# Fitting a Nanobody to a Short-Chain Dehydrogenase/Reductase

A tryptophan, set beside a methionine in a helical stretch, was the most distinctive residue of the site considered here. It belonged to the target, a putative short-chain dehydrogenase/reductase (SDR) from Actinomycetes. The binder was a 125-residue nanobody.

Target sequence: MTLDGKSVVITGAATGIGRGITECVVKAGARVTLVGRREEPLRDLADRYGPAVAYVAQDVSAPGAAERIVATAADRFGGVDAVVNNAGLARFGRLDESDPALFDAMFAVNVRAPAELVRRALPHLRARRGSVVNISSVGAVLSMPGRSFYGATKAALNSLTRSLARELAPDVRVNAIMPGPVDTPMWNETGLDEAATERLRVDLRSSTPMGRFGEDTEIGRWVCMLLDPESSGWVTGALIPVDGGRTA

Starting nanobody: QVQLVESGGGSVQAGGSLRLSCAASGKTGDIYFMGWFRQAPGKEREGVAALNVNRGSTYYADSVKGRFTVSLDNAKNTVYLQMNSLKPEDTALYYCAAIQIHLLPGGGLKLTAYWGQGTQVTVSA

In silico complex, binder last:
């Protein structure tokens, strides 16, 4: 197993792509600390994977969050070998309709919390020659009206990734994945008829050269590769699109 | 939240024309898709015409192609349905819908649909 016995912290672990990341990392043999705001989804996920998985119901942007997360991982698994920053907040709107408080909230979750978690985990990561994977977005590089605040946070996370990669080398590798659109099971909540739903799905995937949405495990397998020093030990500071060609 | 207000419905003789309007208000950022749906008595609601707000791509049900035209006034967040050569089978309650699509931080999609109250179109023989 490529991550056998490694202690991995995953934020946003029970939602969206976080489920696919968690599945791949656990199957790679890691011990995992799941982080998310709601306890029930985390508990359900931990129950599925068994004693190799712990969880912390925690808003990553709250004061003291990073300390509690690292302490839990250290207490349960002896330390931290890797951090996957996947927790995020996305709120959209035109600039003239947007609340500055939403900007601050998105930066707190998408940028400051990843930096603080890495900072608090850093003694562990250095001692273990660990790694960090930040989940960014194609939104960091695509111009998308109505998503300017979100895109700004992901561009900032990309910049943070590159700066920390240089600063923490050779001891700690820091990389980012930029996912494109990943399919979810939310289509039947719209009230659209079957034909209208299919037209919408076709329209959404038409800007993706591979002609389909990604799956959460397609992101998760890339996370595992970037966490494994045998696979990617020469890779740091990378911003890797996993997007079906969306940003090519 | 998004509120949708339809207008322009009414009665017309076969072969006539009507123009429906749907004004969107509220948090209209990230509206991706706007369109018209209709429900005749005893039938399920069906899509009639729609457009992608950003790219302008349009879609029409086969039963209305060539007779109906959907268009958008972006400055007013208003979608229109021009209905020409109306037939008695076009009689229905016409609804406006708007779909917001969010790309979640990890790349997943979240869709939220908003529906108007509907405006009646009646076409007499």
């Amino acid at each position: 197993m490529t991550l056998d016995g490694k202690s991995v912290v995953i934020t946003g672990a029970a939602t969206g792509i976080g489920r696919g990341i968690t599945e791949c990392v656990v199957k790679a043999g890691a011990r995992v600390t799941l982080v998310g705001r709601r306890e029930e989804p985390l508990r359900d996920l931990a129950d599925r994977y068994g004693p190799a998985v712990a969880y912390v119901a925690q808003d990553v942007s709250a004061p003291g969050a990073a300390e509690r997360i690292v302490a839990t991982a250290a207490d349960r698994f002896g330390g931290v070998d890797a951090v996957v920053n996947n927790a995020g907040l996305a709120r959209f709107g035109r600039l003239d309709e947007s609340d500055p408080a939403l900007f601050d909230a998105m930066f707190a979750v998408n940028v400051r919390a990843p930096a603080e978690l890495v900072r608090r985990a850093l003694p562990h990561l250095r001692a273990r020659r660990g790694s960090v994977v930040n989940i960014s977005s194609v939104g960091a590089v695509l111009s998308m009206p109505g998503r300017s605040f979100y895109g700004a946070t992901k561009a900032a996370l990309n910049s943070l990734t590159r700066s920390l990669a240089r600063e923490l080398a050779p001891d700690v590798r820091v990389n980012a994945i930029m996912p494109g659109p990943v399919d979810t099971p939310m289509w039947n909540e719209t009230g659209l008829d079957e034909a209208a739903t299919e037209r919408l799905r076709v329209d959404l995937r038409s800007s993706t050269p591979m002609g389909r949405f990604g799956e959460d495990t397609e992101i998760g397998r890339w996370v595992c590769m970037l966490l494994d020093p045998e696979s990617s030990g020469w890779v740091t500071g990378a911003l890797i699109p996993v997007d079906g060609g969306r940003t090519a | 939240q998004v509120q949708l207000v339809e207008s322009g419905g009414g009665s017309v003789q076969a072969g006539g024309s009507l123009r429906l309007s749907c004004a969107a208000s509220g948090k209209t950022g990230d509206i991706y898709f706007m369109g018209w749906f209709r429900q005749a008595p005893g039938k399920e609601r069906e899509g009639v015409a729609a457009l992608n707000v950003n790219r302008g791509s349009t879609y029409y049900a086969d039963s209305v192609k060539g007779r109906f035209t959907v268009s958008l006034d972006n400055a007013k967040n208003t979608v229109y349905l021009q209905m020409n050569s109306l037939k008695p089978e076009d009689t229905a309650l016409y609804y406006c819908a708007a779909i917001q699509i969010h790309l979640l931080p990890g790349g997943g999609l979240k869709l939220t649909a908003y529906w108007g109250q509907g405006t009646q179109v009646t076409v007499s023989a």

All structures and binding outcomes were computed, not measured. Residues were numbered sequentially along each chain, not by an antibody scheme. Every mutation was made in the binder, on the best design so far, called the incumbent.

## 1. I101Y

The first design replaced isoleucine with tyrosine in CDR3, the third binding loop. The starting nanobody could not be placed reliably on the target, so the partners of I101 were unknown.

The prediction read as a probable loss in affinity. The variant could not be placed either, leaving the loss unexplained, and the mutation was dropped.

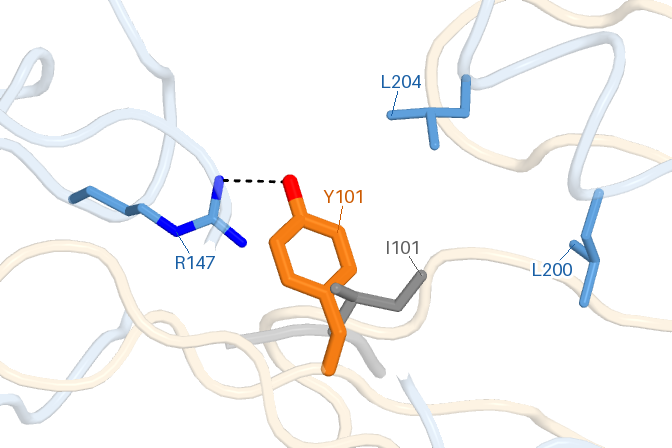
I101Y near target R147, L200 and L204, with the old side chain gray, the new one orange and target residues blue. Only one of the repeated predictions is pictured each time, with dashes for its possible hydrogen bonds; a bond that most other predictions lack is treated as absent in the text.

## 2. Y59W

Binder Y59, a CDR2 residue with no established contacts, was enlarged to tryptophan.

Predicted binding remained comparable. The indole ring lay against target A196 and R199, but this brought no clear advantage, and the starting nanobody stayed the incumbent.

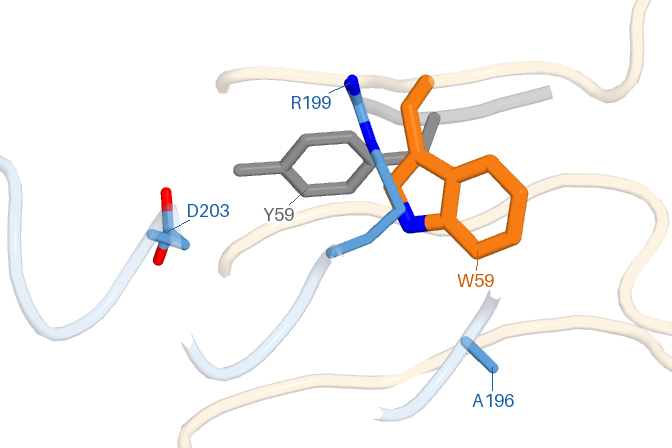
Y59W beside target A196, R199 and D203.

## 3. T28Y

In CDR1, the small, polar T28, whose partners were also unknown, became tyrosine.

With this mutation, binding was expected to stay flat. No dependable arrangement of the complex emerged to show what the ring did, and threonine was retained.

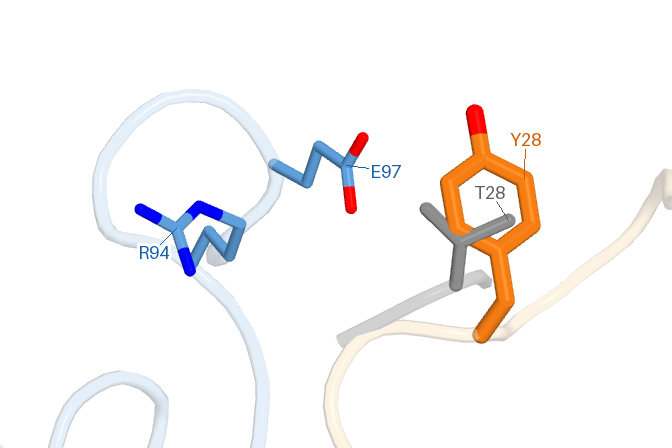
T28Y with target R94 and E97.

## 4. G107L

This design gave a branched hydrophobic side chain to G107, a CDR3 glycine with no settled position on the target.

The association was predicted to weaken. The variant's placement was too uncertain to supply a reason, and the leucine was discarded.

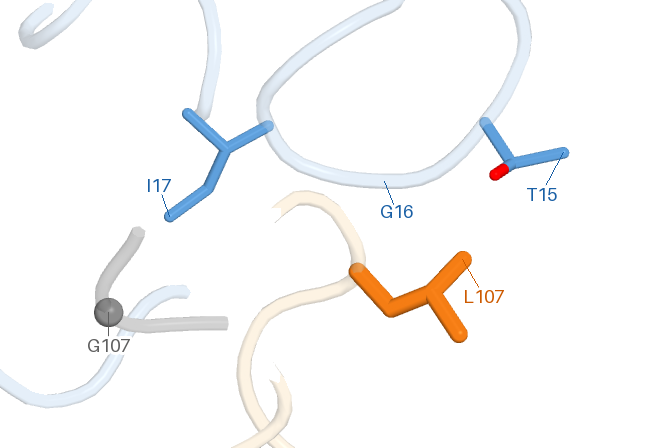
G107L near target T15, G16 and I17, with the old binder laid onto the new pose.

## 5. T28D and R55Y

T28D added a negative charge to CDR1, while R55Y removed a positive charge from CDR2. Neither original residue had assignable contacts.

Computed affinity went down. The variant also lacked a trustworthy structure, and neither mutation could be blamed individually. Both were dropped.

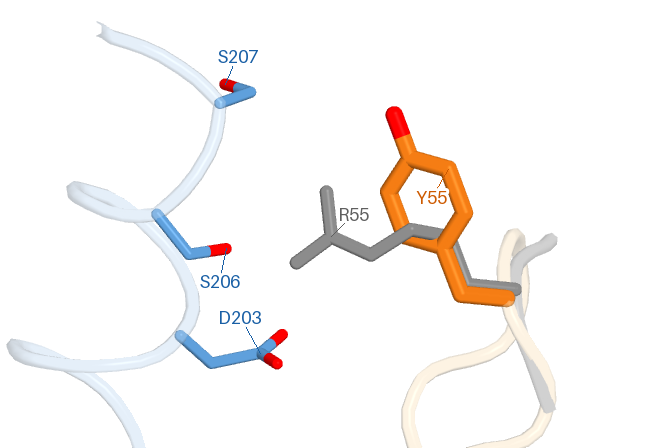
R55Y with target D203, S206 and S207.

## 6. G108V

CDR3 residue G108, whose surroundings were undetermined, became valine.

In this variant, predicted recognition of the target was better. The complex now had a credible arrangement, with binder V108 resting on target G16 and V182. Valine adds nonpolar surface and restricts the backbone, and either effect may have helped seat the loop. This design became the incumbent.

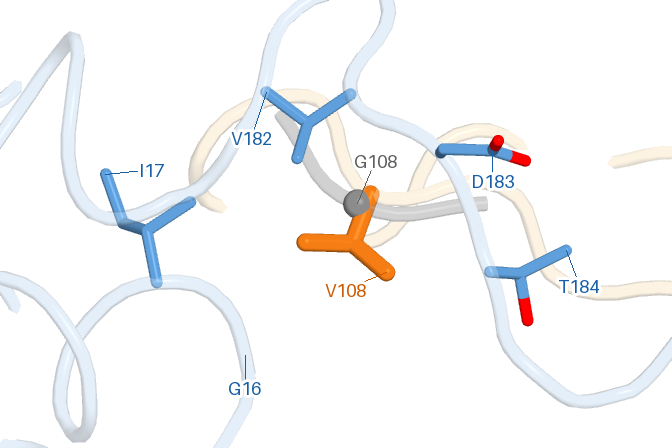
G108V among target G16, I17, V182, D183 and T184.

## 7. G106Q

Glutamine replaced G106 in CDR3. In the incumbent, this glycine only grazed target I17, I135, P179, G180 and V182.

The calculation pointed to a large loss in affinity, and the binder could no longer be positioned with confidence. Light contact with so many neighbors suggested an enclosed spot with little room for a long side chain. Glycine stayed.

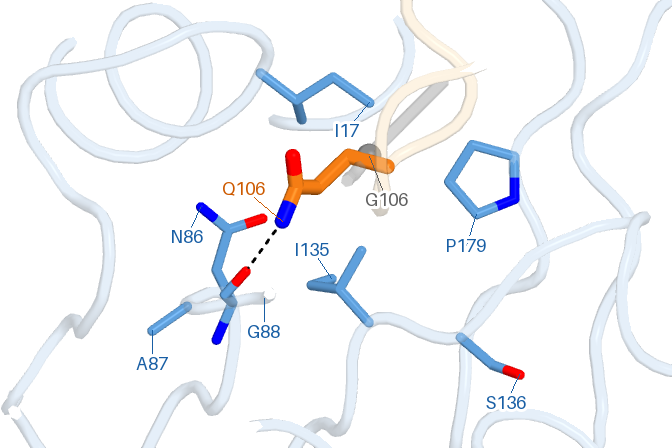
G106Q among target I17, N86, I135 and P179.

## 8. N52R and L111P

This design changed both CDR2 and CDR3. Binder N52 had formed a hydrogen bond to target D203, while binder L111 had leaned on target W187 and T190.

Modelled binding improved. R52 lay against target D203 and formed a salt bridge with it, and P111 kept the leucine's partners while adding target M186. Binder L103 reached target Y150, and binder P105 gained contact with target T15 and a backbone hydrogen bond to I17. Some interactions disappeared, including the salt bridge from binder R55 to D203.

Arginine suits an acidic partner, and proline may have stiffened the loop against the helix, but their contributions were not separated. Both were carried forward.

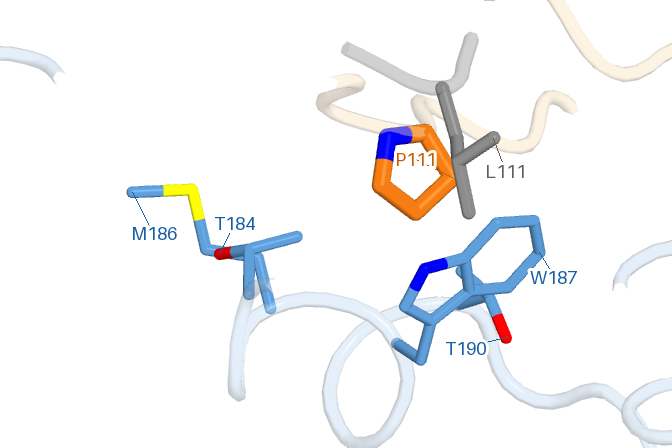
L111P beside target T184, M186, W187 and T190.

## 9. G106P and L109W

Both mutations fell in CDR3. G106 had brushed a pocket lined by target I17, N86, I135, P179, G180 and V182. Binder L109 had rested on target P181 and shared a backbone hydrogen bond with V182.

Binding was predicted to fall sharply, and no reliable complex remained. Proline might have distorted the loop, or tryptophan might have been too bulky, but the design could not distinguish these causes. Neither mutation was kept.

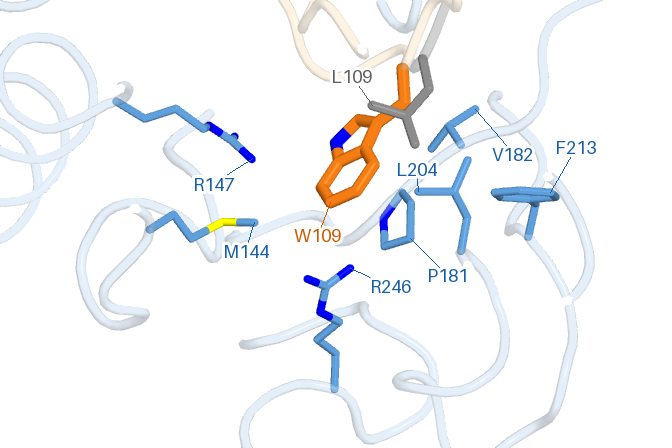
L109W among target R147, P181, V182, L204 and F213.

## 10. F33D and G106Q

Aspartate replaced F33, a CDR1 residue lying against target L200. Glutamine replaced G106, which had skimmed the pocket around target I17 and N86.

The interaction was expected to weaken greatly. D33 still touched L200, although a carboxylate is a poor match for leucine. Q106 pressed against target I17, N86 and I135 and hydrogen-bonded to the N86 backbone, while binder P105 lost its hold on target T15 and I17. Either mutation could have contributed, and the incumbent stood.

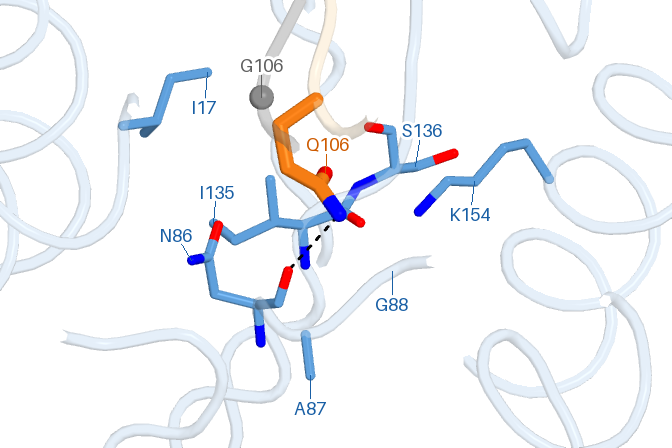
G106Q in the double mutant, with target I17, N86, I135 and K154.

## 11. G106Q

The same incumbent received G106Q alone, replacing the glycine and its faint pocket contacts while leaving binder F33 intact.

Computed affinity dropped steeply, so F33D was not needed for a large loss. Q106 made the same contacts as in the double mutant. Binder P105 again shifted toward target L89, giving up T15 and the backbone bond to I17, and binder Y59 lost its hydrogen bond to target D203. The glutamine apparently made room for itself by displacing the loop. It was rejected.

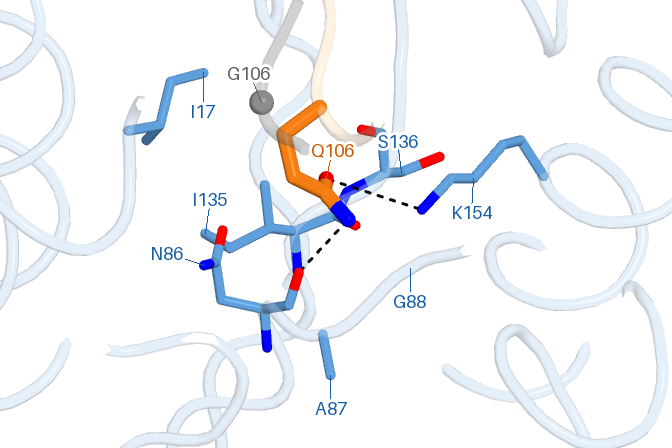
G106Q alone, with target I17, N86, I135 and K154.

## 12. Y59N

Binder Y59 was shortened to asparagine. In the incumbent, the tyrosine lay along target R199 and hydrogen-bonded to D203.

Predicted recognition of the target was essentially intact. N59 touched R199 and hydrogen-bonded to it, while target D203 gained a hydrogen bond from binder S57 and lost one from binder Y32. These polar exchanges seemed to cancel, and the incumbent kept its tyrosine.

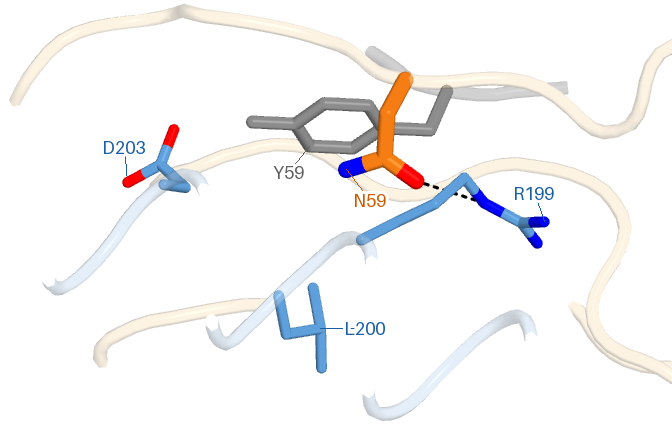
Y59N beside target R199, L200 and D203.

## 13. P111E

Glutamate replaced binder P111, which had nestled against target M186, W187 and T190.

The prediction indicated a severe loss in affinity, with no convincing placement of the binder. Leucine and proline had both been accommodated here, so a plausible cause was the cost of putting a charge against a largely nonpolar patch. Proline was retained.

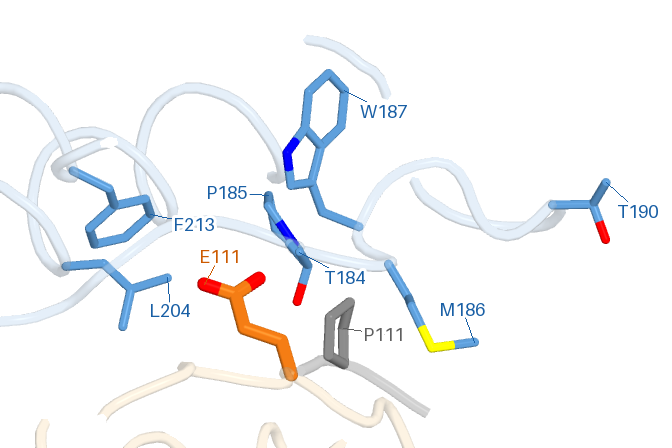
P111E with target M186, W187, T190, L204 and F213.

## 14. G107M

Methionine replaced binder G107, which had engaged target V182 through a hydrogen bond between their backbones.

Predicted binding improved. M107 preserved that bond and added contacts with target S137, P179 and G180, although binder Y32 lost touch with target L200. The flexible side chain probably filled unused space. Leucine had fared worse at this position, perhaps because it is branched or because it was tried before the loop had a defined seat. The methionine design became the incumbent.

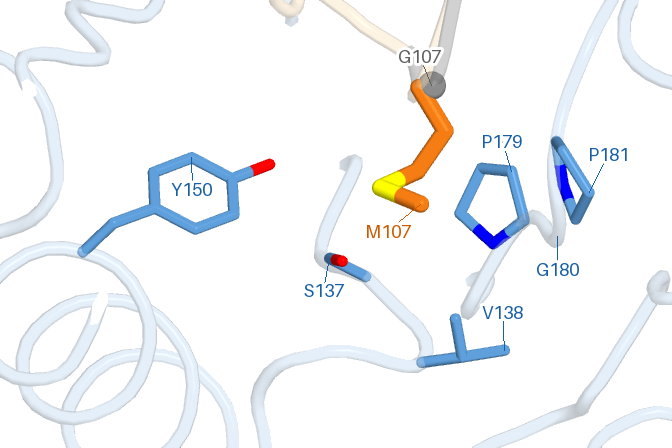
G107M among target S137, V138, Y150, P179 and G180.

## 15. G106Q

Glutamine was now introduced next to binder M107. G106 still made only glancing contact with its pocket, including target I17, N86 and I135.

Binding was again expected to go down substantially. Q106 leaned on target I17, while binder P105 moved from target T15 toward G88, L89 and A90, and binder L103 left target Y150. Crowding that dislodged the loop remained the likely explanation, and glycine was kept.

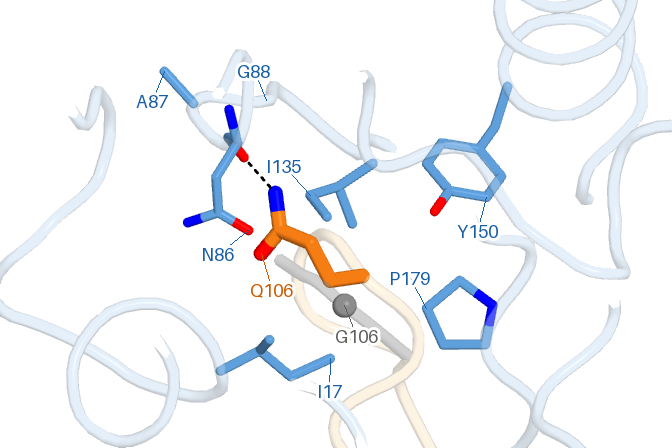
G106Q with target I17, N86, G88, I135 and Y150.

## 16. D30F

In CDR1, D30 had sat against target F92. This design exchanged it for phenylalanine.

The modelled strength of the interaction persisted almost unchanged. F30 touched target F92, G93 and G146, but binder I101 lost contact with target W187, and binder L109 with target L204. Losses elsewhere may have offset the broader local contact, and the mutation was not adopted.

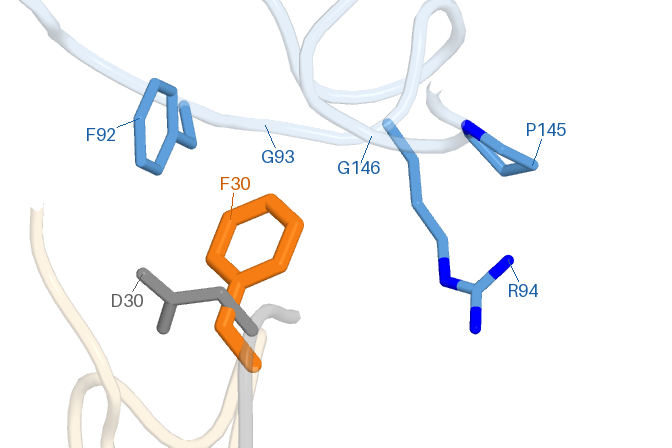
D30F beside target F92, G93, R94, P145 and G146.

## 17. F33Y

This mutation added a hydroxyl group to binder F33, whose ring had contacted target L200 and D203.

Computed affinity was about level. Y33 stayed on L200 and hydrogen-bonded to target R199, while binder Y59 lost its bond to D203. The trade appeared roughly even, and the incumbent remained.

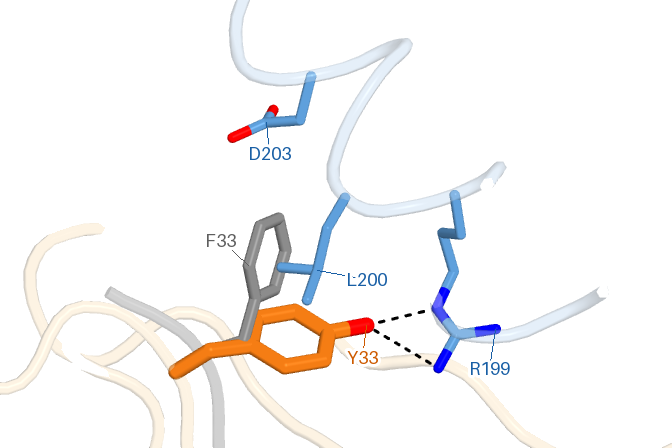
F33Y beside target R199, L200 and D203.

## The best design

Design 14 was the best overall, carrying N52R, G107M, G108V and L111P. It was predicted to bind far better than the starting nanobody, although confidence in its modelled interface was only moderate.

Final sequence: QVQLVESGGGSVQAGGSLRLSCAASGKTGDIYFMGWFRQAPGKEREGVAALRVNRGSTYYADSVKGRFTVSLDNAKNTVYLQMNSLKPEDTALYYCAAIQIHLLPGMVLKPTAYWGQGTQVTVSA

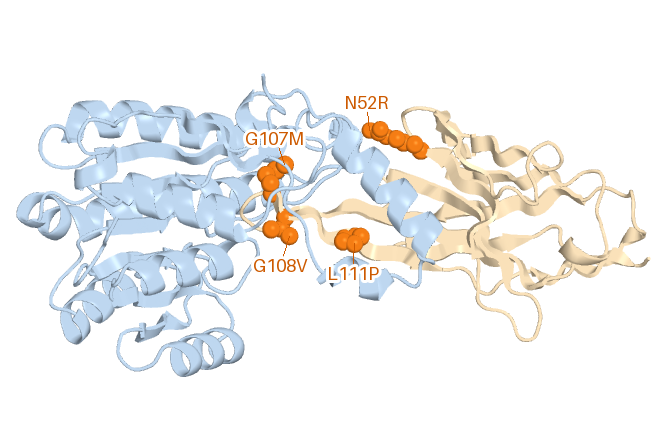
The final complex, with the target pale blue, the binder pale orange and side chains that differ from the start as orange spheres.

## What this target wants from a binder

The predictions favored a largely hydrophobic CDR3 secured by backbone hydrogen bonds, from binder P105 to target I17 and from binder M107 and L109 to target V182. Two gains were traced to single mutations: a compact valine at binder position 108, against target G16, I17 and V182, and a flexible methionine at 107, against target S137, P179 and G180. A nonpolar proline at 111, on the helical patch around target W187, and a positive arginine at 52, opposite target D203, were favored as a pair.

Other binder residues supported the modelled interface but were never varied. L103 lay on target F92 and Y150, and framework residues F37 and W115 both met target L192. Binder positions 30, 33 and 59 tolerated the single mutations tried there, but extra aromatic surface or rearranged hydrogen bonds brought no clear predicted gain.

Above all, the predictions favored keeping glycine at binder position 106, where glutamine was heavily penalized in every background despite sometimes making new contacts. They also argued against a negative charge at 111 and against combining proline at 106 with tryptophan at 109. Added bulk was favored where it appeared to fill space without pushing the loop from its seat.